Refining a minibinder against a PIN domain protein

The target was a PIN domain-containing protein from Pseudomonadota, possibly a single domain of the full protein. All structures and binding effects described here were computed, and none was measured.

Target sequence: MRLLISDANILIDMEAGALMETLFQLPMQFGIPDLLYYEEIEPGSPGLEDLGLQVMEVSGDFVAYAEQLPGQHNHLLPAKSGPKPSYNDYLALALAKQETCTLLTGDANLRIVANKEHVNVMGTIGLLIST

Starting design: MEIEEEAEEIKEKVKRIARKELKELEKEGIDEEEILEKLQKLKAQIIEYLIELNKAYEEGEISEEEYRKIYKILIVPYKRVRYLIYYVEALMKQ

Backbone model:
Amino acid sequence: MRLLISDANILIDMEAGALMETLFQLPMQFGIPDLLYYEEIEPGSPGLEDLGLQVMEVSGDFVAYAEQLPGQHNHLLPAKSGPKPSYNDYLALALAKQETCTLLTGDANLRIVANKEHVNVMGTIGLLIST
Amino acid sequence: MEIEEEAEEIKEKVKRIARKELKELEKEGIDEEEILEKLQKLKAQIIEYLIELNKAYEEGEISEEEYRKIYKILIVPYKRVRYLIYYVEALMKQ
Repeated sequence: MRLLISDANILIDMEAGALMETLFQLPMQFGIPDLLYYEEIEPGSPGLEDLGLQVMEVSGDFVAYAEQLPGQHNHLLPAKSGPKPSYNDYLALALAKQETCTLLTGDANLRIVANKEHVNVMGTIGLLIST
Repeated sequence: MEIEEEAEEIKEKVKRIARKELKELEKEGIDEEEILEKLQKLKAQIIEYLIELNKAYEEGEISEEEYRKIYKILIVPYKRVRYLIYYVEALMKQ
């Protein structure tokens, strides 16, 4: 089964729309960085591990990689595309690179950075079409 | 010295610095740049230990169980140091 690395906003939006169980019934596996999960997801959506969410460790090399991304990319991002990605967004990108997996995000700026870092990106519409 | 012992020492060191620096931040005339420099050095050290930990695991020197235990010890001070850096940087922008 294919593994996708999710950013926080996808999971927050699915919880807000009461679509979380539907998400985990798709023929996909979903992972997120542990730091992101405990900071942004667990407080509002406990129990996602029981639904199949993989809470994944980021190795030291990829923590170091994530630390460099804002300095390398933030100043190049168009203001019209919205706010700069957060550190946790960059950590999700780093995990996708660590695992050689597609990053699931709806954020235009994070997609721009992922493309420059050669990480494949899928949005919510792409996810629904691929099922 | 074992990687686990070093990780516990870093965790305790970060706790002591966090208590001291937070109390000093309440005082007028502190040097925020000096505090930030200390925190950045701690962050770099924690990242180096995380790198060494993963290398030891990949080379078979430690088990998956040992890796996860030590990772959890190191990730806590990493999170704390990032929060403190963010807080100090916000103070410097006032």

The 94-residue minibinder rested on the target through its second and third helices. From the second, Lys43 formed a salt bridge with target Glu67, while Ile47, Ile51 and Asn54 lay along the target between Ser59 and Glu67. From the third, Tyr71 hydrogen-bonded to target Asp34 and the backbone of target Val58, and Ile75, Tyr78 and Lys79 gathered around target Leu35. Binder Tyr78 and Arg82 both reached target Glu67 and Tyr87.

Each step made replacements in the working design, the best binder up to that point, and was compared with it.

1. Glutamate 5 to lysine, lysine 43 to valine and arginine 82 to histidine were together expected to make binding much weaker. No reliable pose emerged. Position 5, in the first helix, had no lasting target contact, but the other replacements removed the salt bridges to target Glu67, which this design may have been unable to spare. The starting design stayed.

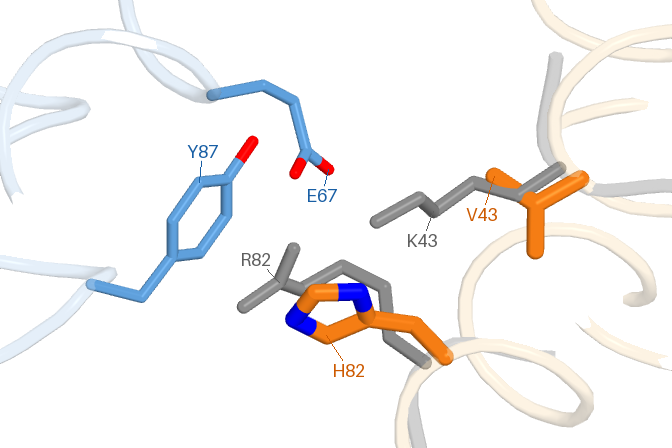
Arginine 82 to histidine and lysine 43 to valine, overlaid on the earlier pose near target Glu67 and Tyr87, with old side chains gray, new ones orange and target residues blue. These views use one predicted model apiece and draw its polar contacts as dashes; a bond that most other predictions lack is treated as absent in the text.

2. The variant with isoleucine 47 to valine, tyrosine 67 to isoleucine, lysine 79 to arginine and arginine 82 to asparagine was predicted to perform far worse than the working design. It could not be placed with confidence and was dropped. Asparagine could not preserve Arg82's salt bridge to target Glu67, but no single replacement could be blamed.

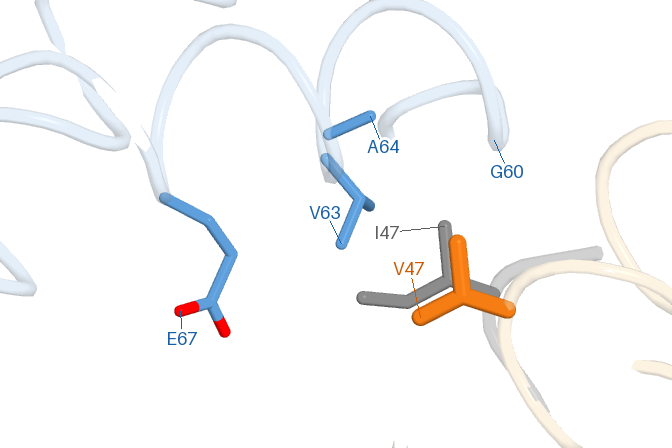
Isoleucine 47 to valine, overlaid on the earlier pose near target Val63, Ala64 and Glu67.

3. With glutamate 5 to lysine, asparagine 54 to aspartate, tyrosine 71 to arginine and arginine 82 to histidine, the binder was expected to outbind the working design. Arg71 turned tyrosine's hydrogen bond with target Asp34 into a salt bridge, plausibly suiting this acidic patch. Asp54 gained a hydrogen bond to the backbone of target Gly60, and His82 held target Glu67 by a hydrogen bond in place of a salt bridge. Binder Arg68 also paired with target Glu57. The replacements shared the credit, and all were carried forward.

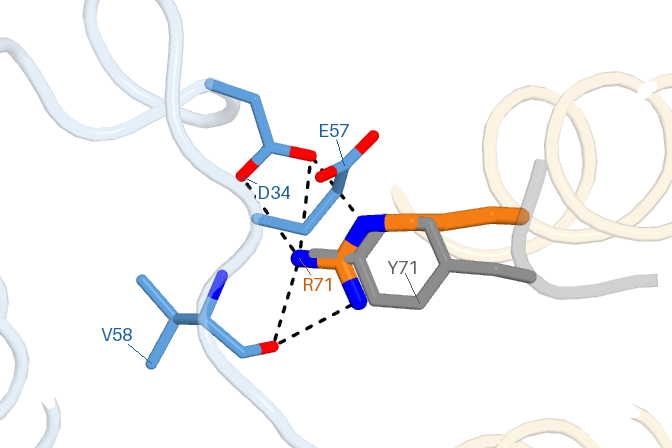
Tyrosine 71 to arginine, with target Asp34, Glu57 and Val58.

4. In the presence of leucine 50 to lysine, predicted binding appeared greatly diminished. Leu50, in the second helix, had only grazed target Gly60 and Val63, yet the variant had no dependable pose. A charge beside this nonpolar patch was probably costly. Leucine stayed.

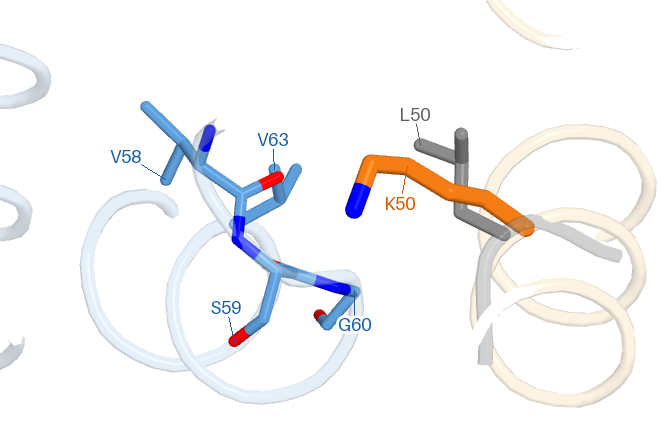
Leucine 50 to lysine, overlaid on the earlier pose near target Gly60 and Val63.

5. There was reason to expect that arginine 71 to leucine made binding much weaker. The model found no convincing placement. Leucine's side chain could supply neither the salt bridge to target Asp34 nor the hydrogen bond to the backbone of target Val58, suggesting that this site needed a long hydrogen-bond donor. Arginine was retained.

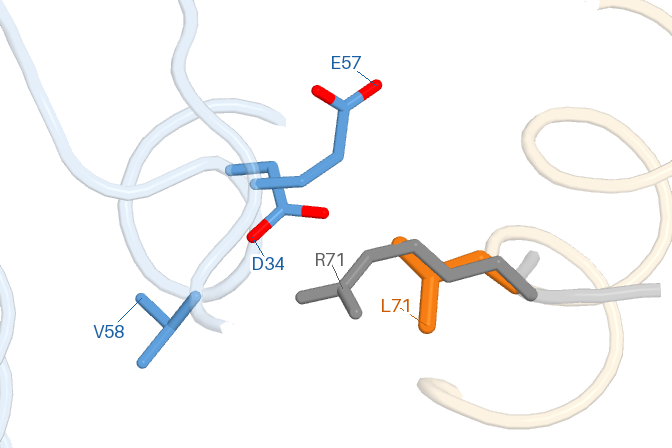
Arginine 71 to leucine, overlaid on the earlier pose near target Asp34, Glu57 and Val58.

6. The lysine 43 to valine variant was predicted to perform better than the working design, and replaced it. Valine gave up the salt bridge but still touched target Glu67, while binder Ile75 reached target Asp34 and binder Lys79 reached target Glu40. These contacts did not clearly explain the gain. Every replacement from step 1 was now present, so Asp54, Arg71 or both had apparently changed what the interface could tolerate.

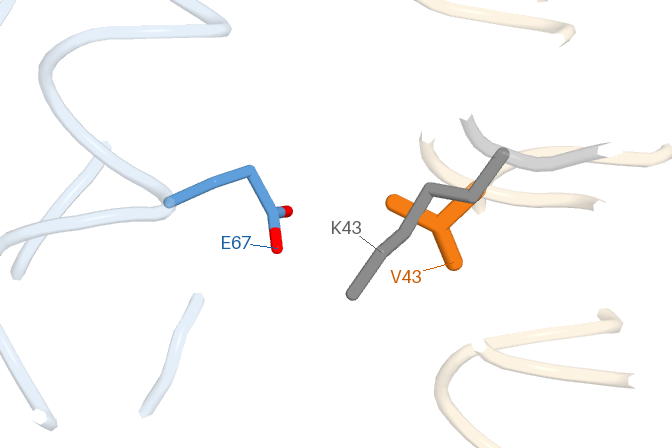
Lysine 43 to valine, with target Glu67.

7. With lysine 79 to proline included, the binder was expected to outbind the working design. Lysine had formed a salt bridge with target Glu40 and hydrogen bonds to target Tyr87, Asn88 and the Leu35 backbone. Proline simply rested against target Glu39, Glu40 and Tyr87. Meanwhile, binder Tyr67 gained a hydrogen bond to target Glu57 and binder Val76 met target Glu39. Although proline usually strains a helix, its compact ring may have let this one sit more favorably. It was carried forward.

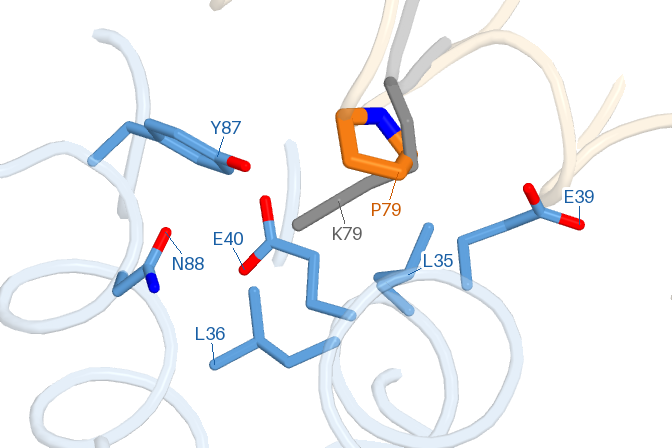
Lysine 79 to proline, with target Leu35, Glu39, Glu40, Tyr87 and Asn88.

8. With arginine 80 to lysine, modelled binding appeared essentially unaffected. Arginine's salt bridge to target Glu39 vanished and lysine found no lasting partner, so that pairing from the third helix probably contributed little. The working design kept Arg80.

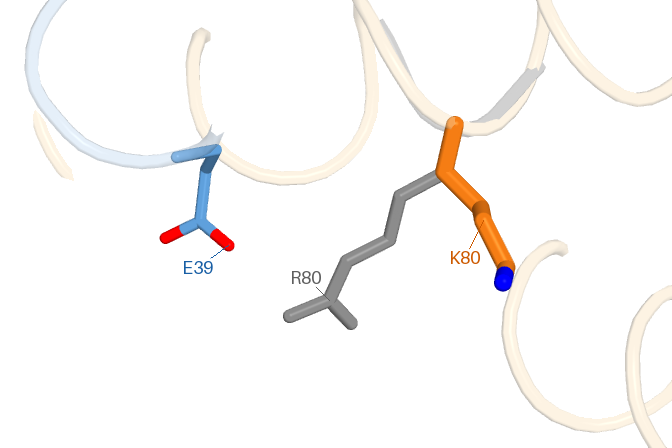
Arginine 80 to lysine, with target Glu39.

9. Valine 43 to arginine, leucine 50 to threonine, aspartate 54 to threonine and lysine 72 to tryptophan were together expected to make binding much weaker. The variant lacked a trustworthy pose and was discarded. Possible causes included losing Asp54's hydrogen bond to target Gly60, adding a polar group near target Val63 and crowding target Tyr38, which binder Lys72 had touched.

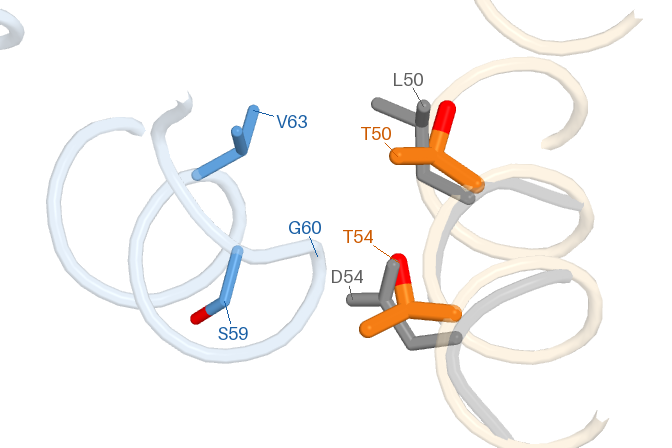
Aspartate 54 to threonine and leucine 50 to threonine, overlaid on the earlier pose near target Ser59, Gly60 and Val63.

10. The tyrosine 78 to phenylalanine variant was predicted to perform worse than the working design. The ring still lay against target Leu35 and Val63, but lost the hydrogen bond to target Glu67 and contact with target Tyr87 and Leu91. Only a hydroxyl had been removed, so that group probably anchored the ring across the site. Tyrosine stayed.

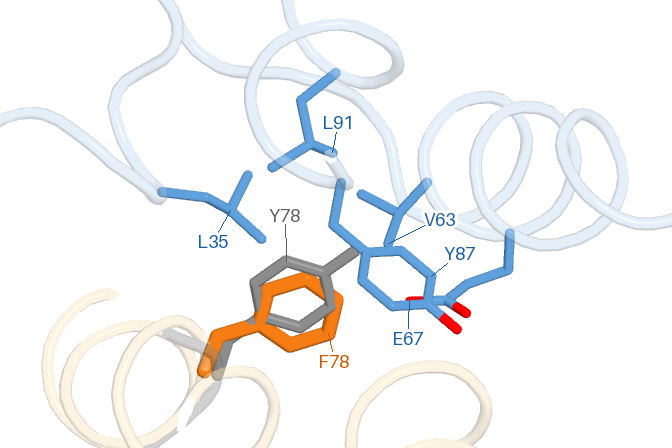
Tyrosine 78 to phenylalanine, with target Leu35, Val63, Glu67, Tyr87 and Leu91.

11. With isoleucine 51 to methionine, aspartate 54 to leucine, arginine 71 to tyrosine and arginine 80 to methionine, the binder was expected to fall far short of the working design. Its placement was uncertain, and it was set aside. Tyr71 had been compatible with the starting pose, but losing both Arg71's salt bridge to target Asp34 and Asp54's hydrogen bond to target Gly60 may have been too much.

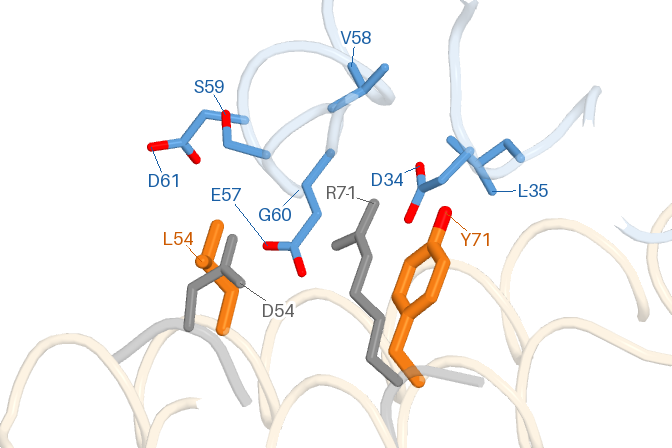
Arginine 71 to tyrosine and aspartate 54 to leucine, overlaid on the earlier pose near target Asp34, Glu57 and Gly60.

12. In the presence of valine 76 to alanine, predicted binding appeared about the same. The smaller side chain still touched target Glu39, although binder Pro79 slipped from target Tyr87. Valine's extra bulk seemed to add little, and the working design was left unchanged.

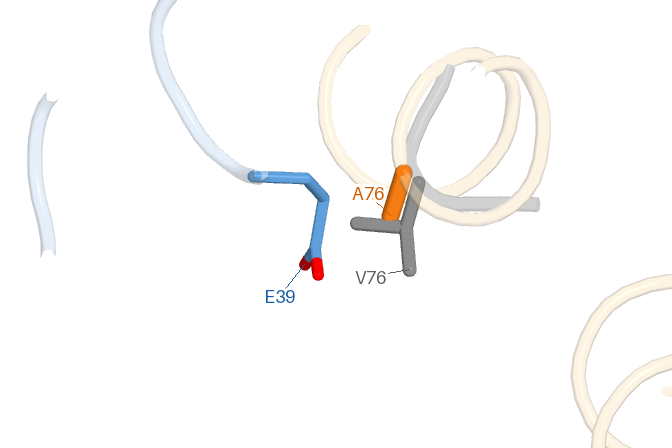
Valine 76 to alanine, with target Glu39.

13. There was reason to expect that isoleucine 47 to valine, valine 76 to threonine and tyrosine 78 to glutamine together made binding much weaker. Gln78 hydrogen-bonded to target Glu67 and Tyr87 but no longer covered target Leu35, Val63 or Leu91. Val47 kept only target Ala64, and Thr76 hardly reached target Glu39. Losing the aromatic ring was a plausible, though unisolated, cause. None of the replacements was adopted.

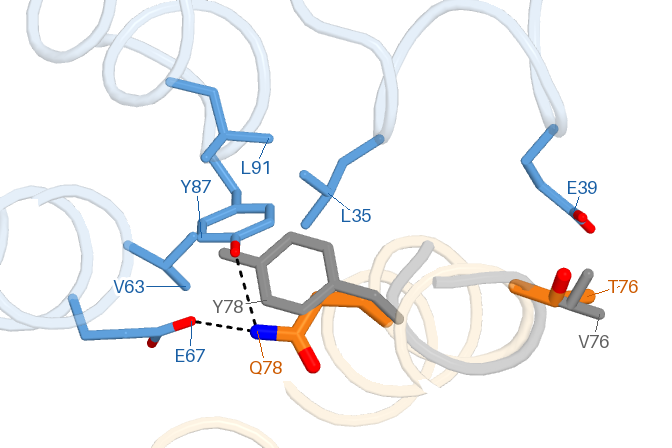
Tyrosine 78 to glutamine and valine 76 to threonine, with target Leu35, Glu39, Val63, Glu67 and Tyr87.

14. The leucine 50 to phenylalanine variant was predicted to perform worse than the working design. The larger ring reached target Leu35, but binder Pro79 lost touch with target Glu40. The added bulk may have shifted the binder, suggesting that size mattered here as well as hydrophobicity. Leucine remained.

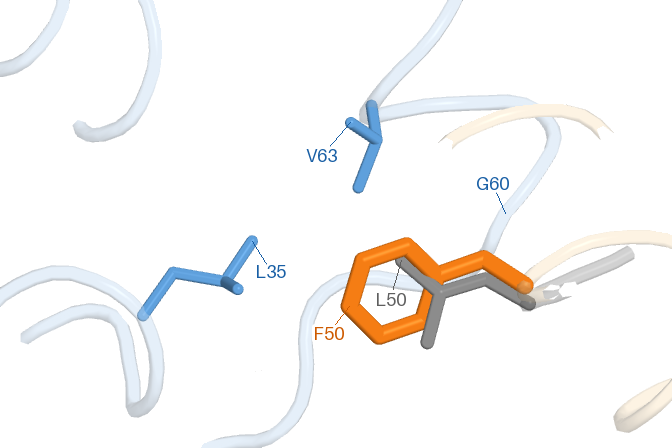
Leucine 50 to phenylalanine, with target Leu35, Gly60 and Val63.

15. With isoleucine 75 to glutamine, the binder was expected to underperform the working design by a wide margin. No credible pose was found. Isoleucine had pressed against target Asp34 and Leu35, and a polar amide was probably a poor cover for that leucine. Ile75 stayed.

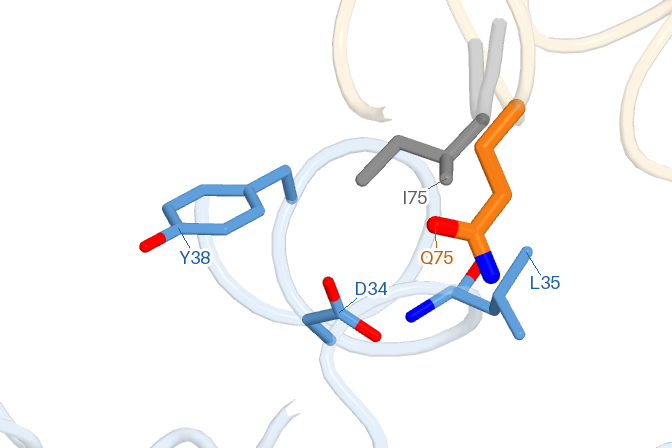
Isoleucine 75 to glutamine, overlaid on the earlier pose near target Asp34, Leu35 and Tyr38.

16. With proline 79 to glutamine, modelled binding appeared diminished. Glutamine restored hydrogen bonds to target Tyr87 and the Leu35 backbone, but left target Glu40, and binder Val76 lost target Glu39. As with lysine, extra hydrogen bonds apparently counted for less than proline's fit. Proline was retained.

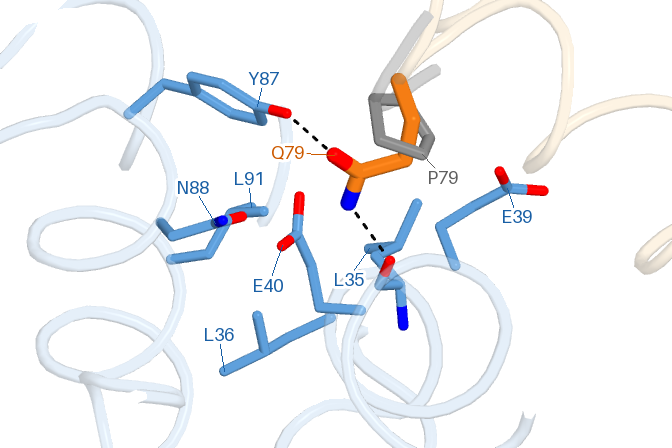
Proline 79 to glutamine, with target Leu35, Glu39, Glu40 and Tyr87.

17. Valine 43 to phenylalanine, leucine 50 to methionine, tyrosine 78 to tryptophan and arginine 80 to histidine were together expected to make binding much weaker. The variant had no well-defined pose and was dropped. Larger side chains at 43 and 78 may have crowded target Glu67, and tryptophan lacked tyrosine's hydroxyl, but the effects could not be separated.

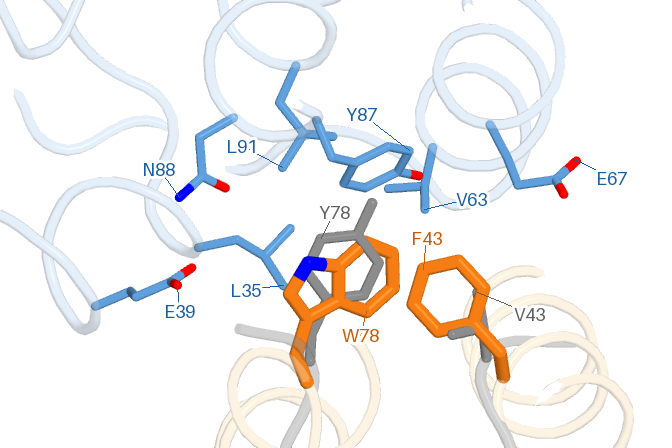
Tyrosine 78 to tryptophan and valine 43 to phenylalanine, overlaid on the earlier pose near target Leu35, Glu67 and Tyr87.

18. The variant with arginine 19 to glutamate, isoleucine 47 to valine and valine 76 to lysine was predicted to perform better than the working design, and replaced it. Lys76 added a salt bridge to target Glu39. Val47 kept target Ala64 but released target Val63 and Glu67, while binder Leu50 settled against target Val63. Position 19, in the first helix, had no lasting target contact before or after. The salt bridge was a plausible contributor, though it was never tested alone.

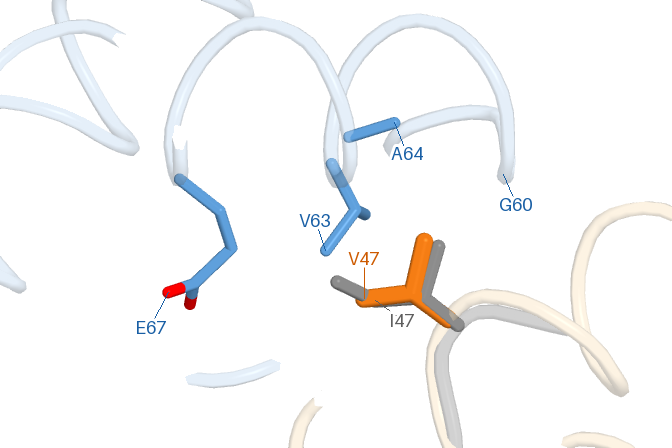
Isoleucine 47 to valine, with target Val63, Ala64 and Glu67.

The design from step 18 was the best overall, with a confidently modelled interface and far better predicted binding than the start. It carried Lys5, Glu19, Val43, Val47, Asp54, Arg71, Lys76, Pro79 and His82.

Final design: MEIEKEAEEIKEKVKRIAEKELKELEKEGIDEEEILEKLQKLVAQIVEYLIELDKAYEEGEISEEEYRKIRKILIKPYPRVHYLIYYVEALMKQ

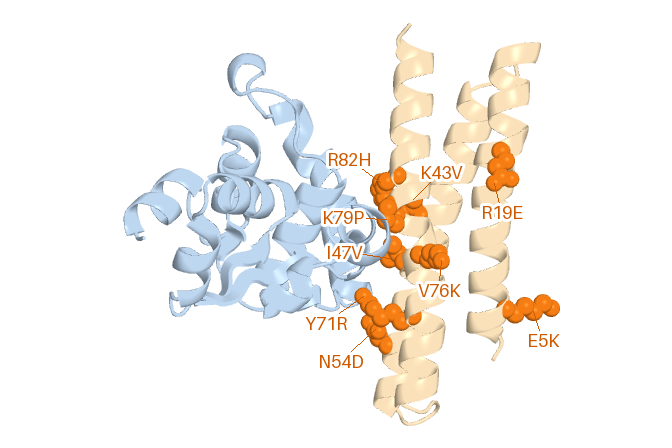
The final complex, with the target pale blue, the binder pale orange and side chains that differ from the start as orange spheres.

For this target, the predictions favored nonpolar cover over its Leu35 and Val63, with polar partners for the surrounding acidic residues. The clearest preferences on the binder's third helix were arginine at 71 for target Asp34 and the Val58 backbone, hydrophobic isoleucine at 75, tyrosine at 78 with its hydroxyl on target Glu67, and compact proline at 79. On the second helix, they were leucine at 50 and, once Asp54 and Arg71 were present, valine at 43. Binder Val47, Asp54, Lys76 and His82 were supported only in combinations.

The predictions argued against charge or aromatic bulk at binder position 50, leucine at 71, a polar amide at 75, loss of the hydroxyl at 78 and long polar side chains at 79. They also gave little reason to collect polar contacts for their own sake: the salt bridge from position 80 appeared dispensable, and those from 43 and 79 were given up as predicted binding improved.